A binder for this site on the dUTPase from Tissierellales faces a mixed surface, largely helical, where lysines and glutamates lie close to aliphatic and aromatic side chains. The chemical problem is to cover the nonpolar groups while leaving each nearby charge either a partner or access to water. Here a nanobody (VHH) was varied by single swaps, each made on the best design so far, called the current lead. All structures and binding effects were computed, and experiments would be needed to confirm them.

Target sequence: MNLEKLYKMQSELDNYIIKNRNITISEAELLDKTILALLVEVGELANATRCFKHWSTKGPESKERLLEELADIWHFYLSIGNQTGKRFETITIISMEKVVEVIQKNESCFNLNRNELIVKTLLEIYGNITENKYESTGKAIRVIGWLLDFTDEEVEQAYVKKHEENYRRQAEGY

Starting nanobody: QVQLVESGGGLVQVGGSLRLSCVVSGSDFEKNDVGWYRQAPGKRREMVADITRLLFLAYAGSVKGRFTISRDNAKKTSYLQMNNVKPEDTGVYYCRLEGEDNYWGQGTQVTVSS

A model of the two together, with the target as the first chain:
């Protein structure tokens, strides 16, 4: 994932929206609203995974729906970085199985199945957002994409597609 | 007060191995991601390896397959195992603890000689 490109794209869209809609709220209020929107989109992804519905036999929603929600998460995450001057840099994630070769005292993470890891990672995203841990938030968002079987390339393309749609909506007078 | 102390640096021959340690005090180490960075003279500090609290790993392309990051939460310690070292691995190695604020150690020198 080329995060430098995505941060630039997000900045251009955000600035265009502010200018095009004559948005006059304070920077602090805009940041609060953007953080809240990120929290909402994390919840939408959780709903689409159905990971917390132990009473149900239904699986996750479509791959397209999951990818759209993940793209919305990245949209607001990148916006927060641009508003605060914080950055997440791309790192290569090696599979959870490589971690097994390292002896760790926190065995609860070691024995979790995929669905349990999805639940814990979503909780981590919420915790990191509320604790203002920007880089750790980005790491967890990237990990959730990996746990849902998305490549970095698929996530980037979903972001680009959604970004182009958002630009078109603004240019068409929405 | 959060303190990070790196150790294990020194002189190593090309193709050799070193193990770096970072002991953390004054924090909830287990609640934060831990990383290793390095800086060669005249260059920017660069990420080498990272390990999240949920034990997901990341490596710079230049060290992947040669270096291994680990953490021991009970000892509040992170390790960087450096194998098959190269001259370009020379630099000061820093431990980083990521929280609301970033915390850095003082660094440990690694020098790779031919």
């Amino acid at each position: 994932m080329n995060l430098e490109k995505l941060y630039k794209m997000q900045s251009e869209l955000d600035n265009y929206i502010i200018k095009n809609r004559n948005i006059t709220i304070s920077e602090a209020e805009l940041l609060d609203k953007t953080i809240l929107a990120l929290l909402v989109e994390v919840g939408e992804l959780a709903n689409a995974t159905r990971c917390f519905k132990h009473w149900s036999t239904k699986g996750p929603e479509s791959k397209e729906r999951l990818l759209e929600e993940l793209a919305d998460i990245w949209h607001f995450y990148l916006s927060i970085g641009n508003q605060t001057g914080k950055r997440f840099e791309t790192i290569t994630i090696i599979s959870m199985e490589k971690v097994v070769e390292v002896i760790q005292k926190n065995e609860s993470c070691f024995n979790l199945n995929r669905n349990e890891l999805i639940v814990k990672t979503l909780l981590e995203i919420y915790g990191n957002i509320t604790e203002n841990k920007y880089e750790s938030t980005g790491k967890a968002i990237r990990v959730i994409g990996w746990l849902l079987d998305f490549t970095d390339e698929e996530v980037e393309q979903a972001y680009v597609k959604k970004h182009e749609e958002n630009y078109r909506r603004q240019a068409e007078g929405y | 007060q959060v303190q990070l102390v790196e150790s294990g640096g020194g002189l190593v021959q090309v193709g050799g191995s070193l193990r770096l340690s970072c002991v953390v005090s004054g924090s909830d180490f287990e609640k934060n991601d831990v990383g290793w960075y390095r800086q060669a003279p005249g260059k920017r500090r660069e990420m080498v390896a990272d390990i999240t609290r949920l034990l997901f790993l990341a490596y710079a392309g230049s060290v992947k397959g040669r270096f291994t990051i680990s953490r021991d939460n009970a000892k509040k310690t992170s390790y960087l195992q450096m194998n098959n070292v190269k001259p370009e691995d020379t630099g000061v190695y820093y431990c980083r603890l990521e929280g609301e604020d970033n915390y850095w150690g003082q660094g440990t020198q690694v020098t790779v000689s031919s």

Residues are numbered sequentially along each chain, without an antibody numbering scheme.

## Trial 1: Arg53 to Tyr

The nanobody's Arg53, in CDR2, lay against the target's Glu124 and formed a salt bridge with it. Swapping it to Tyr was predicted to be severely damaging. The variant could not be placed reliably on the target, so its contacts were unknown. A broad, rigid ring may have fitted poorly where a flexible polar chain had met the carboxylate.

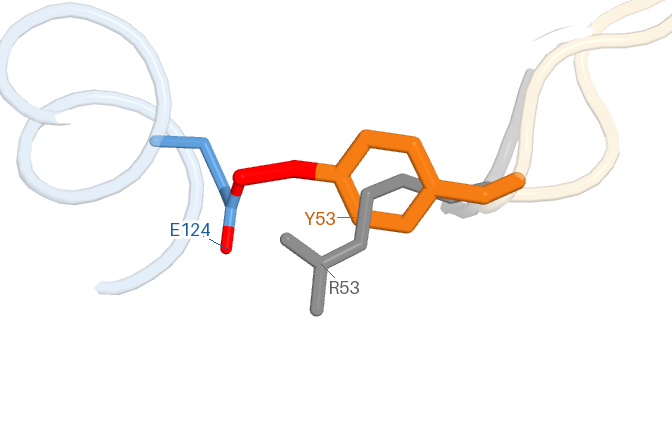
Arg53 to Tyr beside Glu124, with the old side chain in gray, the new one in orange and target residues in blue. The close-ups each come from a single predicted structure, whose polar contacts are dashed; the text follows the consensus of the predictions, so the two can differ.

## Trial 2: Asp33 to Lys

In CDR1, Asp33 made a salt bridge and packing contact with the target's Lys139 and a hydrogen bond to Ser136, while sitting near the like charge of Glu124. With Lys in its place, the nanobody was predicted to bind far more weakly. No dependable binding arrangement emerged. The reversed charge probably repelled Lys139, outweighing any attraction to Glu124.

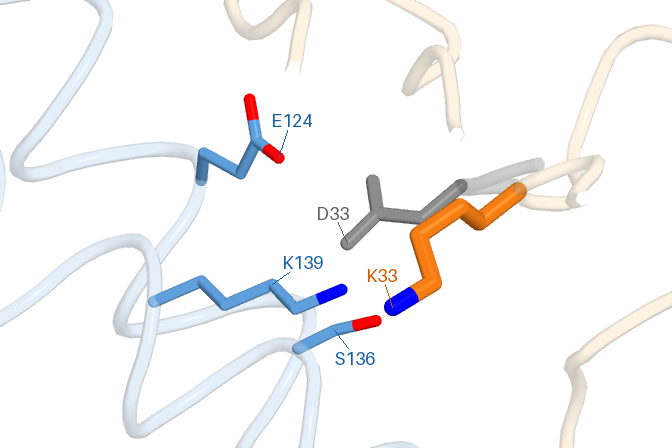
Asp33 to Lys, shown with the target's Glu124, Ser136 and Lys139.

## Trial 3: Asp33 to Gly

Asp33, the partner of the target's Ser136 and Lys139, was next swapped to Gly. The result was a large predicted loss, again without a trustworthy model of the complex. Since Gly brings no opposing charge, the two swaps together suggested that the carboxylate's own interactions were needed.

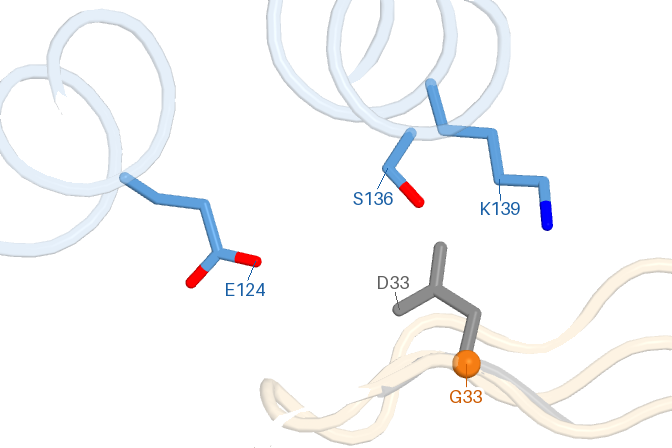
Asp33 to Gly, laid onto the earlier design's pose, with the target's Glu124, Ser136 and Lys139.

## Trial 4: Leu55 to Val

Leu55 in CDR2 only grazed the target's Cys109. Shortening it to Val was predicted to be tolerated, with essentially no change, and the current lead was kept. Val made no lasting contact with the target. In this binding orientation, the position apparently had little to lose.

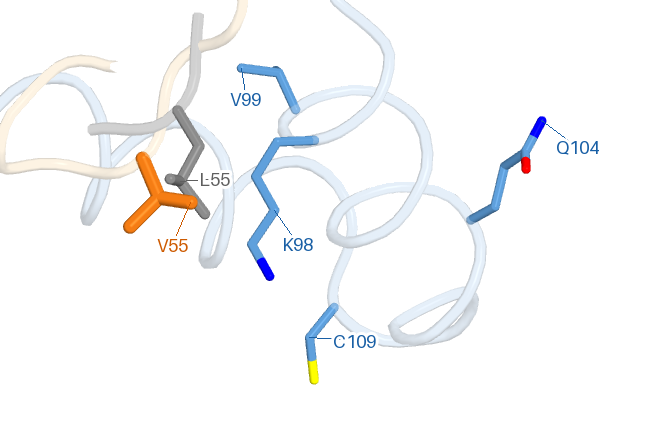
Leu55 to Val, shown with the target's Lys98, Val99, Gln104 and Cys109.

## Trial 5: Gly99 to Gln

Gly99 in CDR3 brushed the target's Lys133. A swap to Gln left predicted binding about the same and was not adopted. Gln touched Lys133 just as lightly, while the nanobody's Arg96 came near the like charge of the target's Lys139. There seemed to be room for a neutral side chain, but little for it to grip.

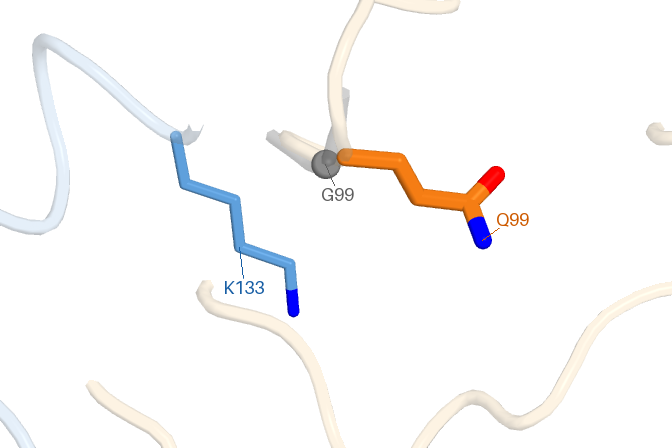
Gly99 to Gln beside the target's Lys133.

## Trial 6: Asp50 to Glu

Asp50 in CDR2 formed another salt bridge to the target's Lys139. Swapping it to Glu, which keeps the charge and adds one methylene, was predicted to be highly damaging. The position of the variant on the target was uncertain. The likely lesson was geometric: a longer acid may overshoot its partner or crowd its neighbors.

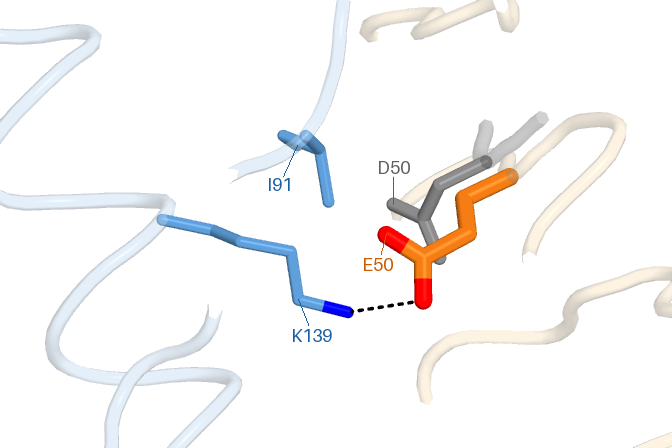
Asp50 to Glu, shown with the target's Ile91 and Lys139.

## Trial 7: Gly99 to Ala

The nanobody's Gly99, at the fringe of the target's Lys133, was swapped to Ala. The predicted effect was neutral, so the starting design remained the current lead. As with Gln, contact with Lys133 stayed faint and the nanobody's Arg96 approached the target's Lys139. Uncharged side chains of quite different sizes thus appeared interchangeable here.

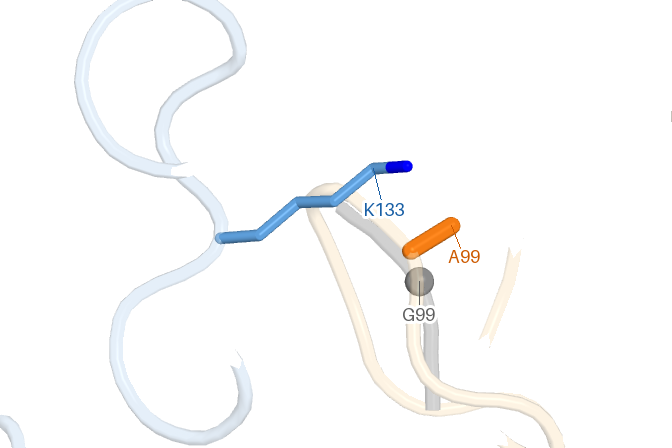
Gly99 to Ala beside the target's Lys133.

## Trial 8: Ala58 to Phe

Ala58 in CDR2 rested its methyl group on the target's Ile91. With Phe there, the nanobody was predicted to bind more tightly, and this variant became the current lead.

The nanobody shifted on the target, and the new ring packed against Lys139, Val143 and Trp146. Its Asp50 added packing on Lys139, and its Phe56 reached the target's Leu147. In exchange, it gave up the hydrogen bond from its Lys31 backbone to Lys133 and the contact of its Glu100 with Asn132. Covering more nonpolar surface, including the hydrocarbon stem of a lysine, probably outweighed these peripheral contacts.

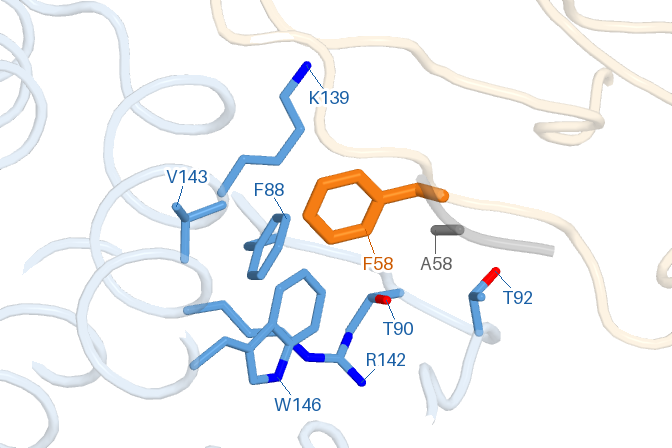
Ala58 to Phe, shown with the target's Phe88, Thr90, Thr92, Lys139, Arg142, Val143 and Trp146.

## Trial 9: Phe56 to Leu

Phe56 in CDR2 now nestled among the target's Val102, Val143, Trp146 and Leu147. Its swap to Leu brought a large predicted loss. Leu kept Val143 and reached Ile103 but lost the other partners, and relief of the like-charge approach between the nanobody's Asp33 and the target's Glu124 did not compensate. The patch seemed to need the breadth of a ring as well as hydrophobicity.

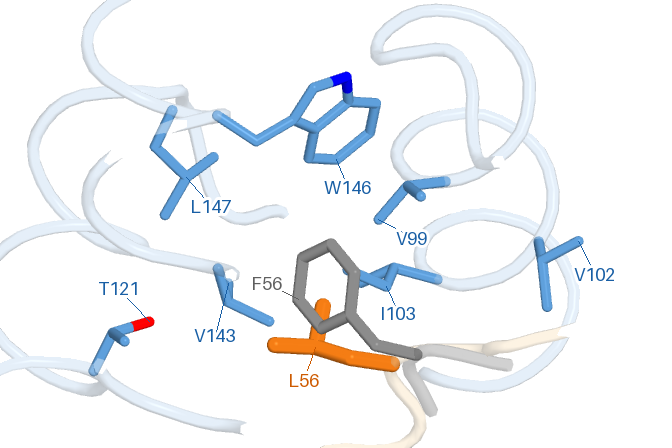
Phe56 to Leu, shown with target residues including Val102, Ile103, Val143, Trp146 and Leu147.

## Trial 10: Leu57 to Pro

Between the two CDR2 phenylalanines, Leu57 had only glancing contact with the target's Ile94. Swapping it to Pro was predicted to be advantageous, and Pro57 was carried into the current lead. It lightly touched the target's Thr92, Lys98 and Val102, hardly enough to explain the result. Proline restricts backbone rotation, so it may have held the flanking rings in a useful arrangement.

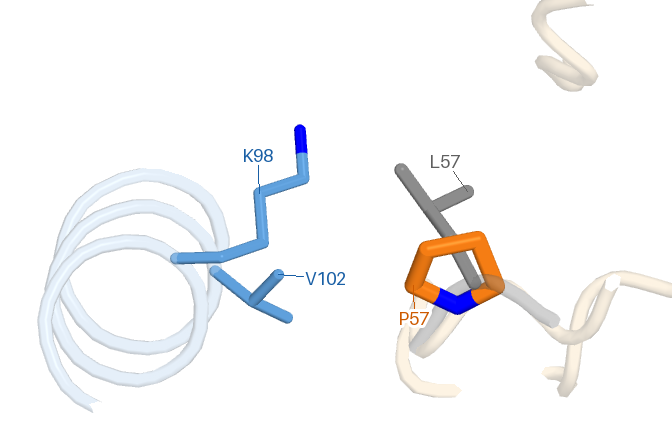
Leu57 to Pro, shown with the target's Lys98 and Val102.

## Trial 11: Leu55 to Met

In the current lead, the nanobody's Leu55 had come to rest on the target's Lys105 and Phe110. The Met variant was predicted to bind more weakly and was set aside. Met merely skimmed those residues and Val102. Contacts appeared elsewhere, from the nanobody's Pro57, Tyr59 and Glu98 to the target's Ile94, Thr92 and Glu135 respectively, but did not make up the difference. Branched Leu probably sat more snugly than flexible Met; Val had been tolerated before this packing existed.

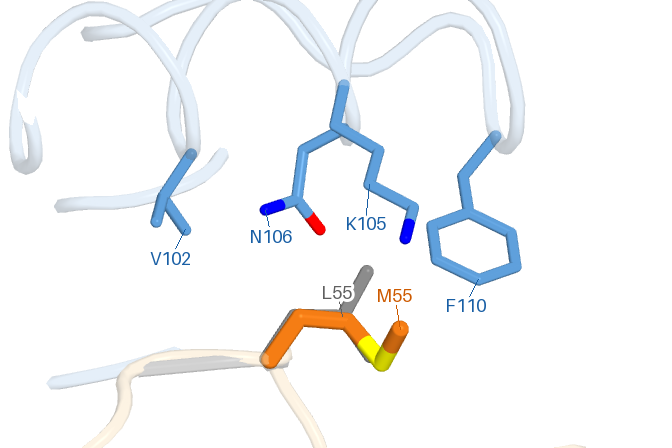
Leu55 to Met, shown with the target's Val102, Lys105, Asn106 and Phe110.

## Trial 12: Arg53 to Gln

The nanobody's Arg53, still packed against and salt-bridged to the target's Glu124, was swapped to Gln. This gave a predicted gain, and Gln53 joined Pro57 and Phe58 in the current lead. Gln kept the packing and hydrogen-bonded to Glu124, while the nanobody's Asp33 recovered its hydrogen bond to the target's Ser136. A positive charge was apparently dispensable. A slim amide may satisfy the carboxylate at less cost in desolvation than Arg, and without the bulk of the Tyr tried earlier.

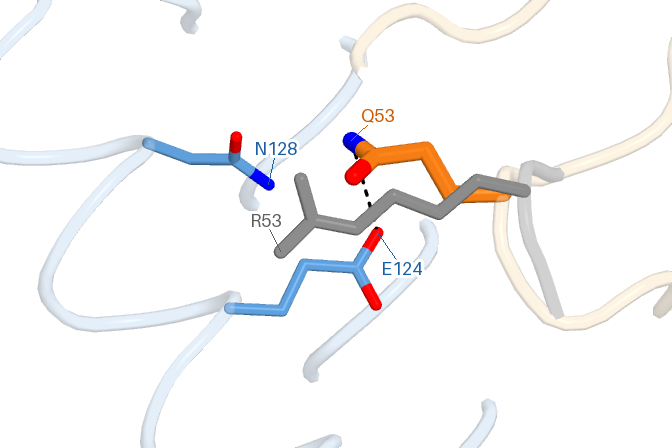
Arg53 to Gln, shown with the target's Glu124 and Asn128.

## Trial 13: Gly99 to Asp

Gly99 of the nanobody, still only just in reach of the target's Lys133, was swapped to Asp. The swap was predicted to be damaging and was not kept. Asp did form a salt bridge with Lys133, so the contacts did not account for the loss. Exposed ion pairs often contribute little, and another acid between the nanobody's Glu98 and Glu100 may have carried a cost that neutral Gln and Ala avoided.

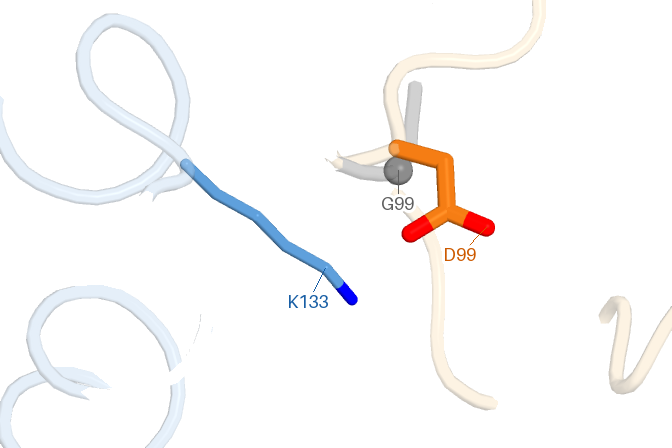
Gly99 to Asp beside the target's Lys133.

## Trial 14: Pro57 to Ala

The nanobody's Pro57 lay lightly against the target's Thr92, Lys98 and Val102. With Ala substituted, binding was predicted to be weaker than for the current lead. Only a faint contact with Thr92 remained. Small size alone thus seemed insufficient to explain proline's advantage over Leu, which pointed to the ring's shape or its restraint of the backbone.

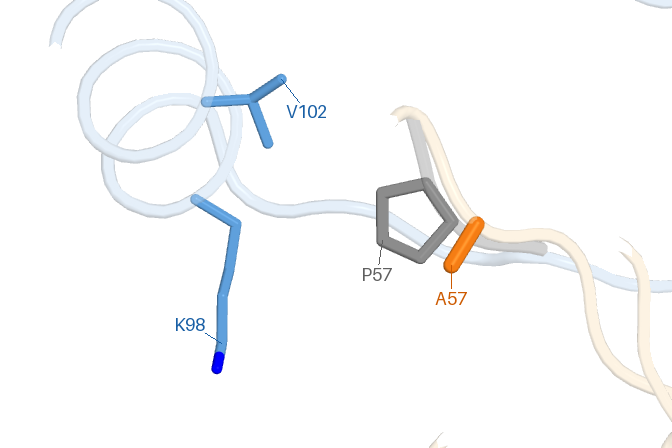
Pro57 to Ala, shown with the target's Lys98 and Val102.

## Trial 15: Pro57 to Thr

Pro57, with the same light contacts to the target's Thr92, Lys98 and Val102, was swapped to Thr. A predicted loss followed, and Pro stayed. Thr had no persistent partner on the target. That Leu, Ala and Thr all fell short of Pro was consistent with a mainly conformational role for this position.

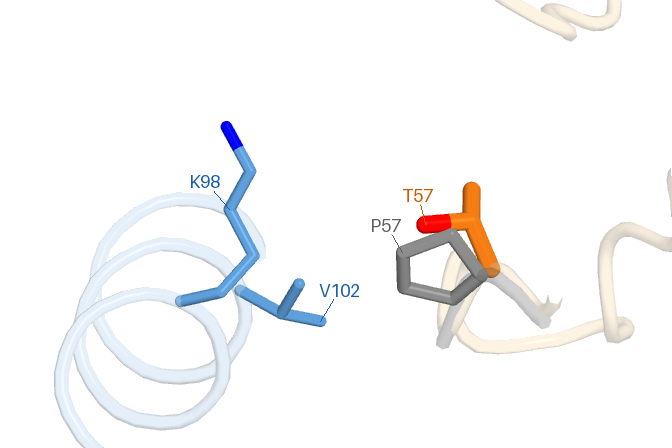
Pro57 to Thr, shown with the target's Lys98 and Val102.

## Trial 16: Leu54 to Phe

Leu54 in CDR2 packed on the target's Leu117 and hydrogen-bonded through its backbone to Asn106. Enlarging it to Phe was predicted to weaken binding, leaving the current lead unchanged. Phe retained both interactions and also reached the target's Leu112 and Lys120. The wider contact offered no explanation for the loss, though the ring may have been accommodated with some strain.

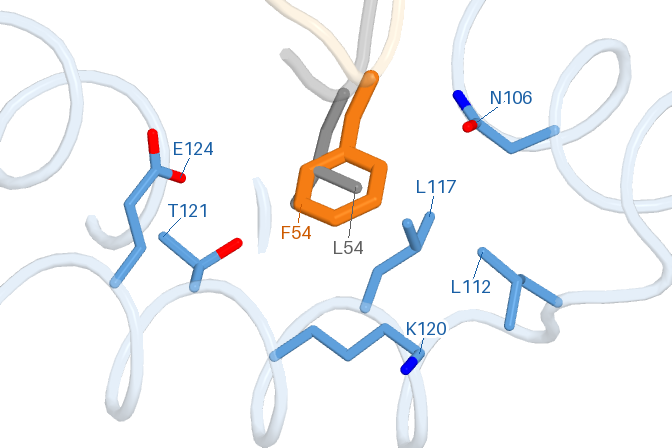
Leu54 to Phe, shown with target residues including Asn106, Leu112, Leu117 and Lys120.

## Trial 17: Tyr59 to Ile

Tyr59 in CDR2 made a backbone hydrogen bond to the target's Thr92. The Ile variant was predicted to bind more weakly and was not retained. The hydrogen bond survived, leaving no visible cause at the interface. The tyrosine ring may instead have supported the nanobody's own structure.

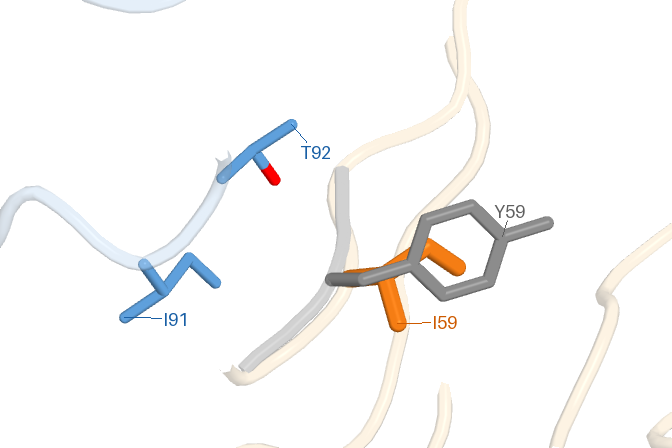
Tyr59 to Ile, shown with the target's Ile91 and Thr92.

## The best design and what the target wants

The best design came from trial 12 and combined three swaps: Arg53 to Gln, Leu57 to Pro and Ala58 to Phe. It was predicted to bind far more tightly than the starting nanobody, and its interface was modelled with confidence.

Best nanobody: QVQLVESGGGLVQVGGSLRLSCVVSGSDFEKNDVGWYRQAPGKRREMVADITQLLFPFYAGSVKGRFTISRDNAKKTSYLQMNNVKPEDTGVYYCRLEGEDNYWGQGTQVTVSS

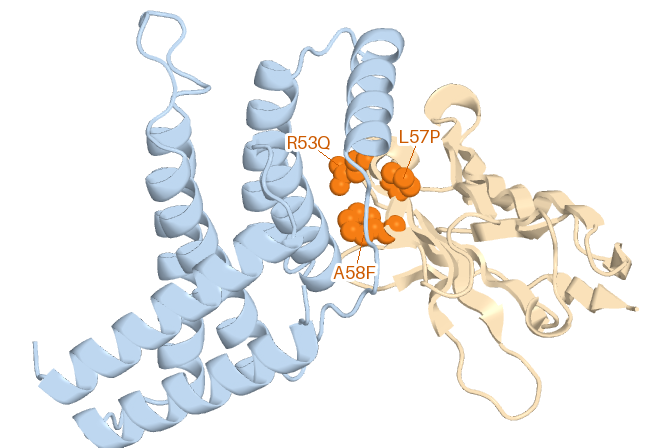
The whole final complex, with the target in pale blue, the nanobody in pale orange and the side chains that differ from the start as orange spheres.

The predictions favored a nonpolar core built from CDR2. The nanobody's Phe56 covered the target's Val102, Val143, Trp146 and Leu147, while Phe58 shared Val143 and Trp146 and extended to Phe88, Thr92, Lys139 and Arg142. Both positions did best with an aromatic ring, and with Pro between them. Leu was preferred at 54, against the target's Leu117, and at 55, against Lys105 and Phe110. Tyr was preferred to Ile at 59.

The polar contacts centered on the target's Lys139, which formed salt bridges with the nanobody's Asp33, Asp50 and Glu98, the last of these untested. The predictions favored keeping Asp at both 33 and 50, and meeting the target's Glu124 with a neutral amide at 53. They argued against removing or reversing the charge at 33, lengthening the acid at 50, shrinking the ring at 56, placing rings at 53 or 54, and adding an acid at 99. An extra contact or salt bridge was not enough for a predicted gain; shape and placement appeared to matter more.